# A nanobody against a Nocardioides response regulator

A tyrosine in a loop between two helices was the most distinctive feature of the site examined here, on a response regulator transcription factor from Nocardioides. Whatever is said below about binding rests on computed structures and outcomes, with no experiment behind it.

Target sequence: MTCTRVTSIQSRRPPHPGNLTDREHQVVALIARGCSNHEIAGQLYLSINSVKTYIRSAYRKIGVTRRTQAVIWAIAHDVNENGADQATG

Starting nanobody: QVQLVESGGGLVQAGGSLRLSCAASGSTFSDNAMGWYRQAPGKQRELVAAIDELGGTNYADSVKGRFTISRDNAKNTVYLQMNSLKPGDTAVYYCNLQVPRRGGNDNYWGQGTQVTVSS

The two are predicted to dock like this:
């Protein structure tokens, strides 16, 4: 009797905590690091208004209304410890 | 595979106008930021203008009021309308496409198009 090992799971990538998009996750991670909206816009090459839009969307998804709550949430969900190389990749 | 094709560069007199175009081809356009950078000889590459996936724009201070970036998502093309050109705008202009990823952005660059502004 031959036992066939089936590894058919094609896990593309796990969802971010809070079901954040890649952009929302990037923004929340930078908020948790203490970056201002202008610094986030500069680092991600986004307009300031787009940063605010992503912040609003991210806050809705994670259930917070204030920046300090978002920082606490990000720490609790290990967002700012992504370990990702922040240099060009 | 992403490919970026720039066009519209050339020689123009000071005070004149040019319109640069950059068409992106490949499978990953719907959430990408695009923009224009420039590099003059002996200088660092600098941002000129960017338009993000939400339509938000960002301009270098030196070009505000003179340059306008726009995009046509149906054609996967970004445009740079360059008005009131100055000799200091002379540079190679590079199209950039940013693809957001976990841990950072992937950046794709065009080959560059020369813009020369004569006085």

Residues were numbered sequentially along each chain, without an antibody numbering scheme. The tyrosine, target Y45, initially lay against binder Y37 and Q98. In CDR2, D52 and L54 met the stretch from target L46 to Y54, while E53 formed a salt bridge with target R23. Each round of binder replacements was made on, and compared with, the best design so far, called the reference.

## CDR2 and the target's loop and helix

The first round, L54R/R101H, underperformed in silico. L54 had rested on target S50, T53 and Y54, whereas R101 in CDR3 had only grazed target D22 and Q26. The variant had no reliable pose. A charged arginine may have suited the helix surface less well than leucine, but the two replacements could not be separated.

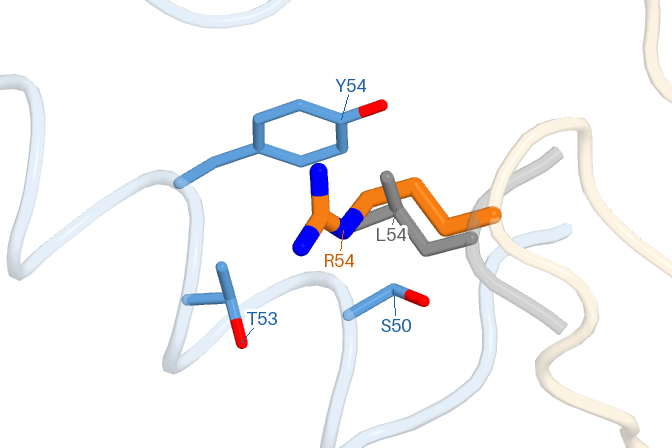
L54R beside target S50, T53 and Y54, with the old side chain in gray, the new one in orange and target residues in blue. Here and below, any dashes link polar atoms that lie close in one sampled model; the description keeps to bonds found in a majority of the models.

D52F was predicted to weaken binding. The aspartate had packed against target L46 and hydrogen-bonded to the S47 backbone and to the S47 and S50 side chains. A phenyl ring cannot make those bonds, which probably explains why no convincing complex emerged.

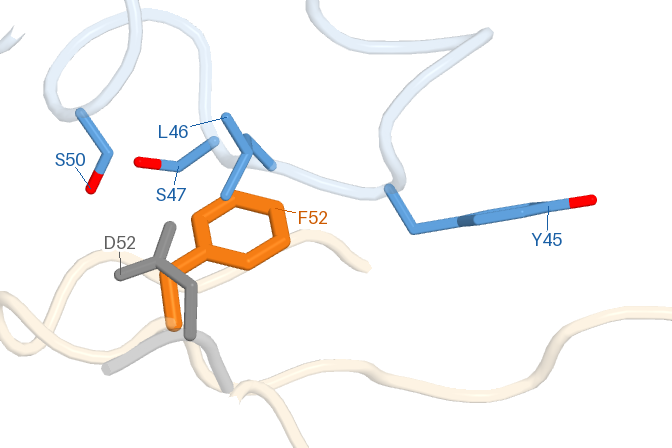
D52F laid onto the earlier pose, with target Y45, L46, S47 and S50.

Predicted binding was also weaker with T57R. The threonine had merely brushed target S47, so lost contacts hardly accounted for the variant's uncertain placement.

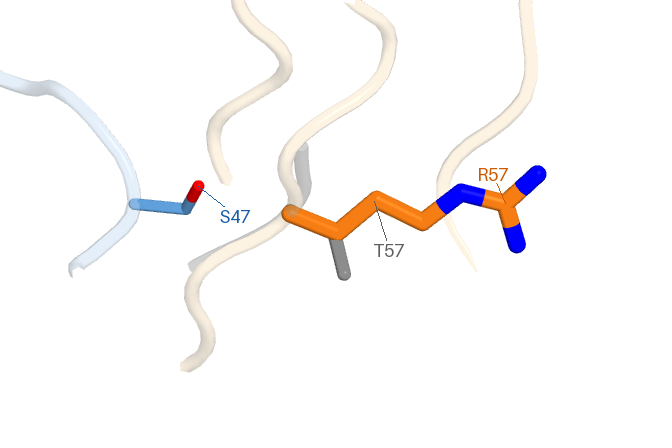
T57R laid onto the earlier pose, near target S47.

## CDR1 beside the tyrosine loop

A33S outperformed the reference in silico and took its place. Alanine had scarcely reached target R23, whereas serine packed against target Y45 and hydrogen-bonded to its backbone. The pose shifted, and binder R102 lost a hydrogen bond to the backbone of target P14. A small hydroxyl able to satisfy an exposed loop backbone plausibly outweighed that loss.

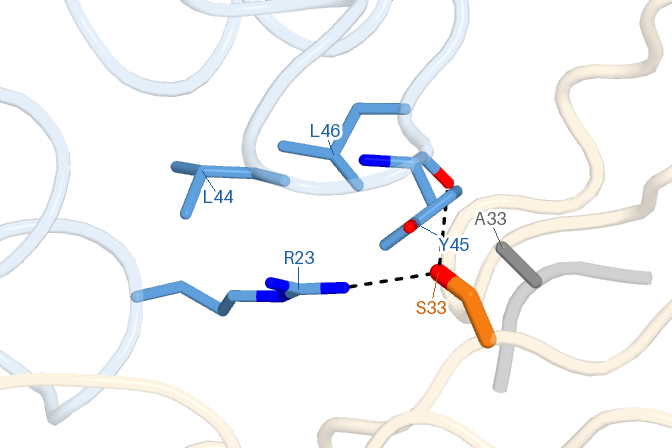
A33S with target R23, L44, Y45 and L46.

## CDR2 around the target serines

D52N was predicted to be strongly deleterious, and no dependable pose was found. Asparagine is about the size of aspartate, but it is neutral and trades an acceptor oxygen for a donor group. The bonds to target S47 and S50 therefore seemed to need the carboxylate itself.

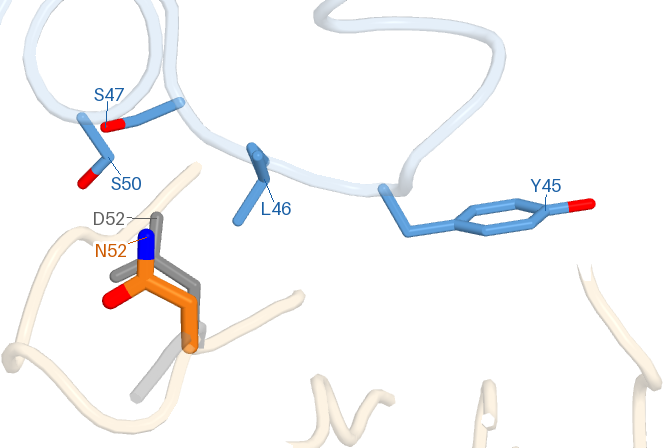
D52N laid onto the earlier pose, with target Y45, L46, S47 and S50.

With G56K, predicted binding was much weaker. Glycine had lain in faint contact with target S47 and S50, and the variant could not be placed with confidence. A side chain here may have crowded the serines or strained the CDR2 turn.

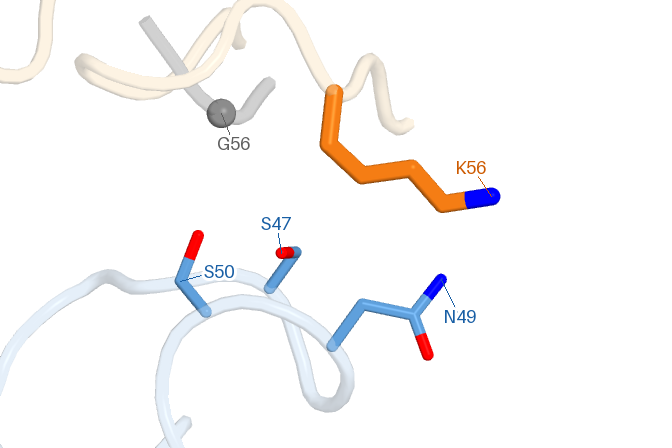
G56K with target S47, N49 and S50.

N58Y underperformed by a wide margin in silico. Asparagine had only skimmed target L46 and S47, and the bulkier ring yielded no credible complex. Such slight contacts left the cause unclear.

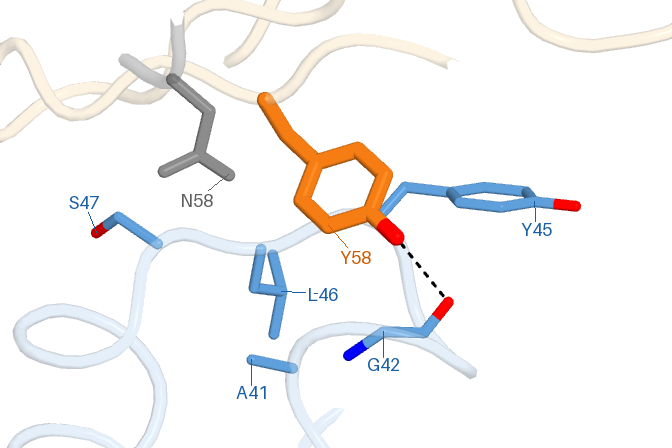
N58Y with target A41, G42, Y45, L46 and S47.

## CDR1 and the edges of the site

F29K was predicted to be deleterious. Phenylalanine had made no lasting target contact, while lysine formed a salt bridge with target D22, and binder Y37 regained packing on target Y45. These gains did not explain the result. A phenylalanine here often supports the CDR1 fold, so the cost may have lain within the nanobody.

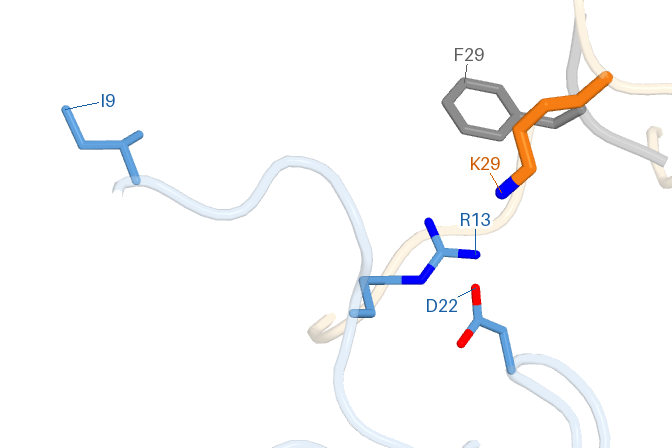
F29K with target I9, R13 and D22.

The pair S27E/T57D was predicted to weaken binding. Position 27 had no stable target contact before or after, and position 57 still only brushed target S47. Although binder R102 recovered its bond to the target P14 backbone, neither new carboxylate found a partner. The contacts offered no clear reason for the decline.

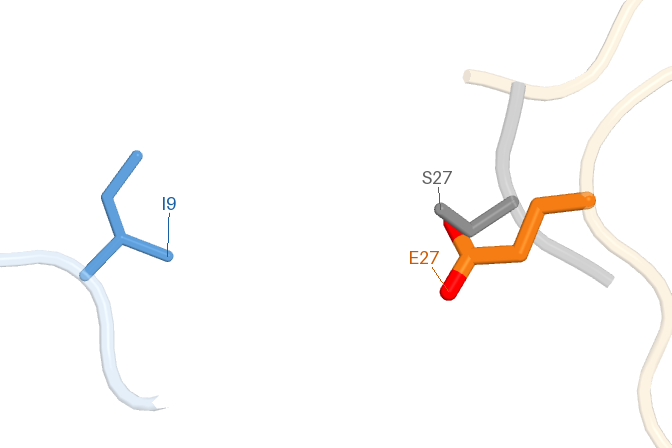
S27E with target I9.

D31Q was predicted to be neutral, and the reference was retained. Aspartate had lightly touched target R23 and Y54, whereas glutamine packed against R23 in a shifted pose. The closer packing may have offset the loss of a negative charge near the arginine.

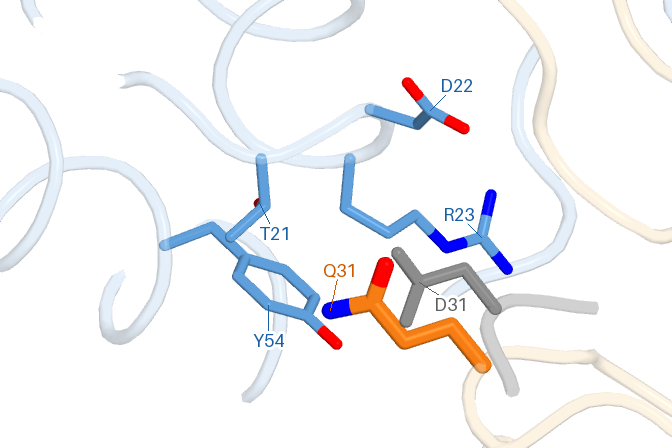
D31Q with target T21, D22, R23 and Y54.

## CDR2 along target L46 and S47

For D52E, predicted binding was far weaker, with no trustworthy pose. Glutamate kept the charge but added a methylene, probably carrying the carboxylate beyond target S47 and S50. Taken with the phenylalanine and asparagine variants, this suggested that both charge and reach mattered.

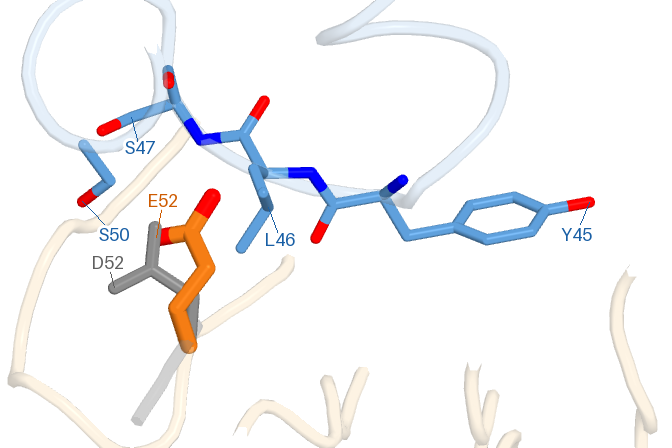
D52E laid onto the earlier pose, with target Y45, L46, S47 and S50.

N58G/R101G underperformed markedly in silico and left the binding mode unresolved. Both original contacts had been marginal, N58 with target L46 and S47, and R101 with target I9 and Q26. Two glycines may have loosened the binding loops, though neither could be blamed individually.

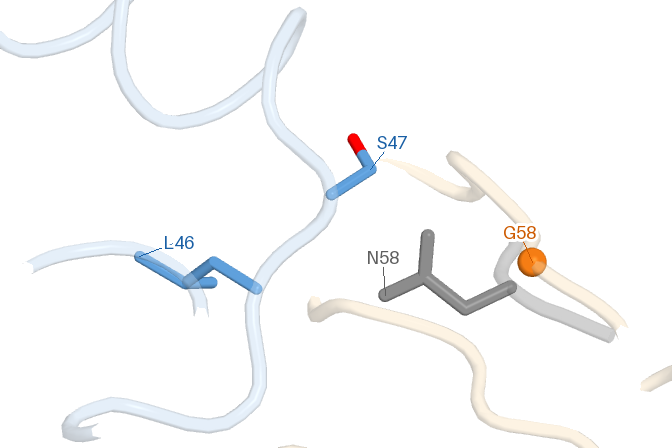
N58G laid onto the earlier pose, with target L46 and S47.

## CDR3 and the neighbouring CDR2 turn

Q98V was predicted to strengthen binding and joined A33S in the reference. Both glutamine and valine packed against target Y45, so the partner was unchanged. A compact hydrocarbon presumably suited the aromatic ring better than a flexible, polar amide.

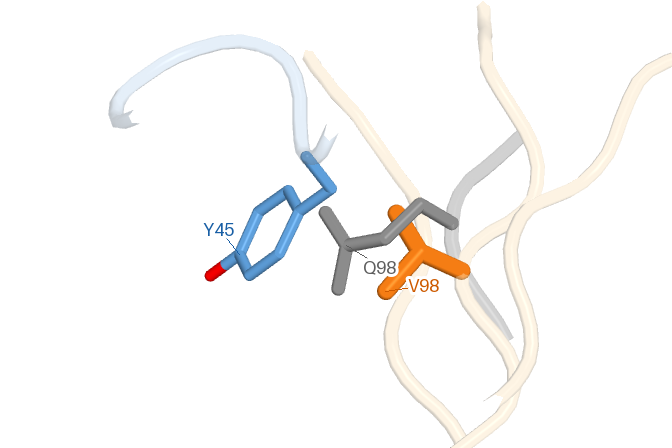
Q98V with target Y45.

P100D was predicted to be highly deleterious. Proline had packed against target R23, and although aspartate might have paired with that arginine, no reliable pose resulted. The position appeared to favor nonpolar packing over charge complementarity.

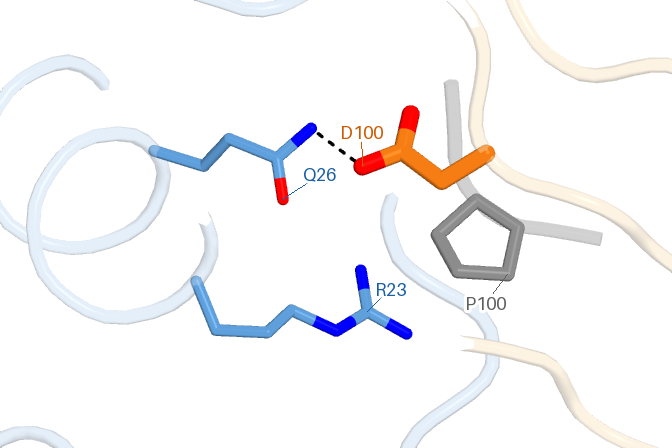
P100D with target R23 and Q26.

G56A/V98A made predicted binding much weaker, and the complex became uncertain. One replacement added a methyl group close to target S47 and S50, while the other trimmed the side chain resting on target Y45. Crowding, lost packing or both could have been responsible.

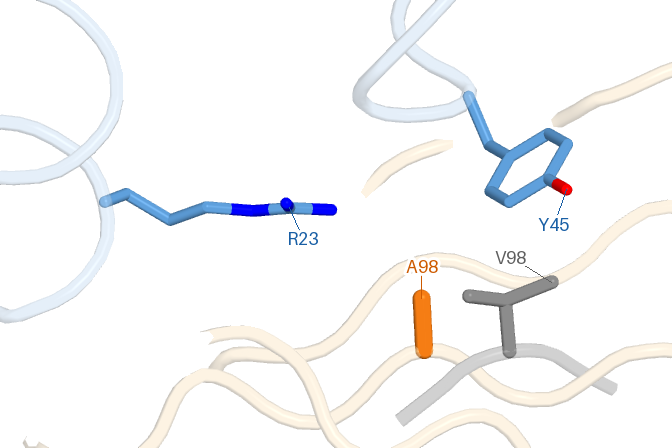
V98A with target R23 and Y45.

L54V fell far short of the reference in silico and had no well-defined pose. Leucine had spanned target S50, T53 and Y54. Valine is also nonpolar, but it is shorter and branches nearer the backbone. Together with the earlier arginine variant, this suggested a need for leucine's shape as well as its hydrophobicity.

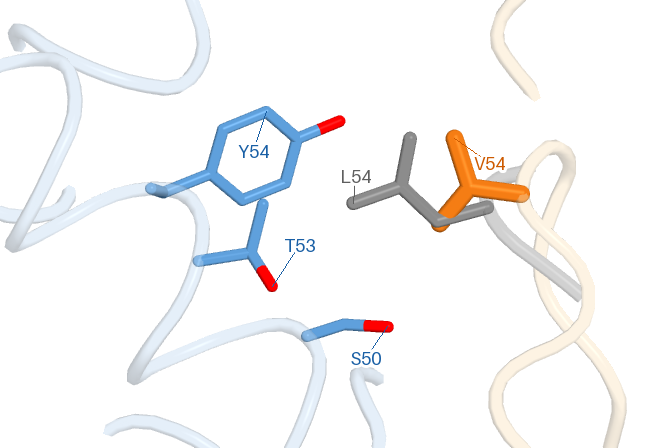
L54V laid onto the earlier pose, with target S50, T53 and Y54.

P100F/R101P was predicted to be beneficial and was carried forward. Where proline had packed only on target R23, phenylalanine covered R23, L44 and Y45. Position 101 gave up a backbone hydrogen bond to target Q26, and its proline just grazed target I9 and S11. As the pose shifted, binder D31 came to pack on target R23, and S33 lost its bond to the target Y45 backbone. Broader aromatic packing and a stiffer loop were both plausible contributors, but neither replacement was tested alone.

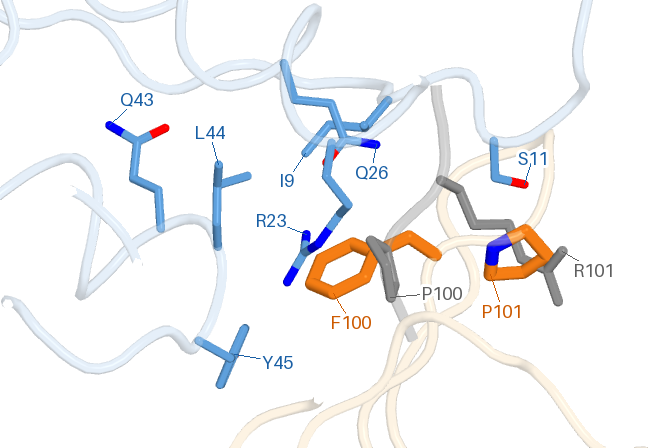
P100F/R101P with target I9, S11, R23, Q26, Q43, L44 and Y45.

## The interface as a whole

The best design carried A33S/Q98V/P100F/R101P. It far outperformed the starting nanobody in silico, although its modelled interface was only moderately confident.

Final nanobody: QVQLVESGGGLVQAGGSLRLSCAASGSTFSDNSMGWYRQAPGKQRELVAAIDELGGTNYADSVKGRFTISRDNAKNTVYLQMNSLKPGDTAVYYCNLVVFPRGGNDNYWGQGTQVTVSS

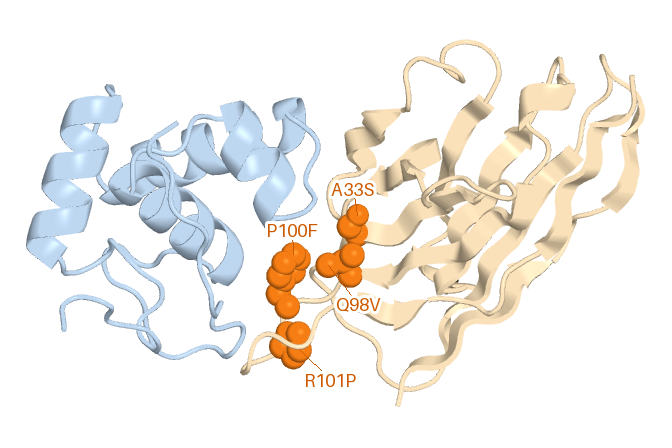
The final complex, with the target in pale blue, the binder in pale orange and side chains that differ from the start as orange spheres.

The predictions favored enclosing target Y45 with a small serine at binder position 33, a valine at 98 and a phenylalanine at 100, the last accompanied by proline at 101. In CDR2 they favored aspartate at 52 for target S47 and S50, and leucine at 54 for target S50, T53 and Y54. Binder E53 paired with target R23 and Y54, and R102 engaged target Q10 and S11, but neither was varied. Position 31 accepted aspartate or glutamine.

The models argued against even conservative replacements at 52 and 54, against aspartate at 100, and against lysine in place of F29. They also favored leaving G56, T57 and N58 intact, since every variant that altered them was predicted to bind more weakly, however faint their target contacts had been.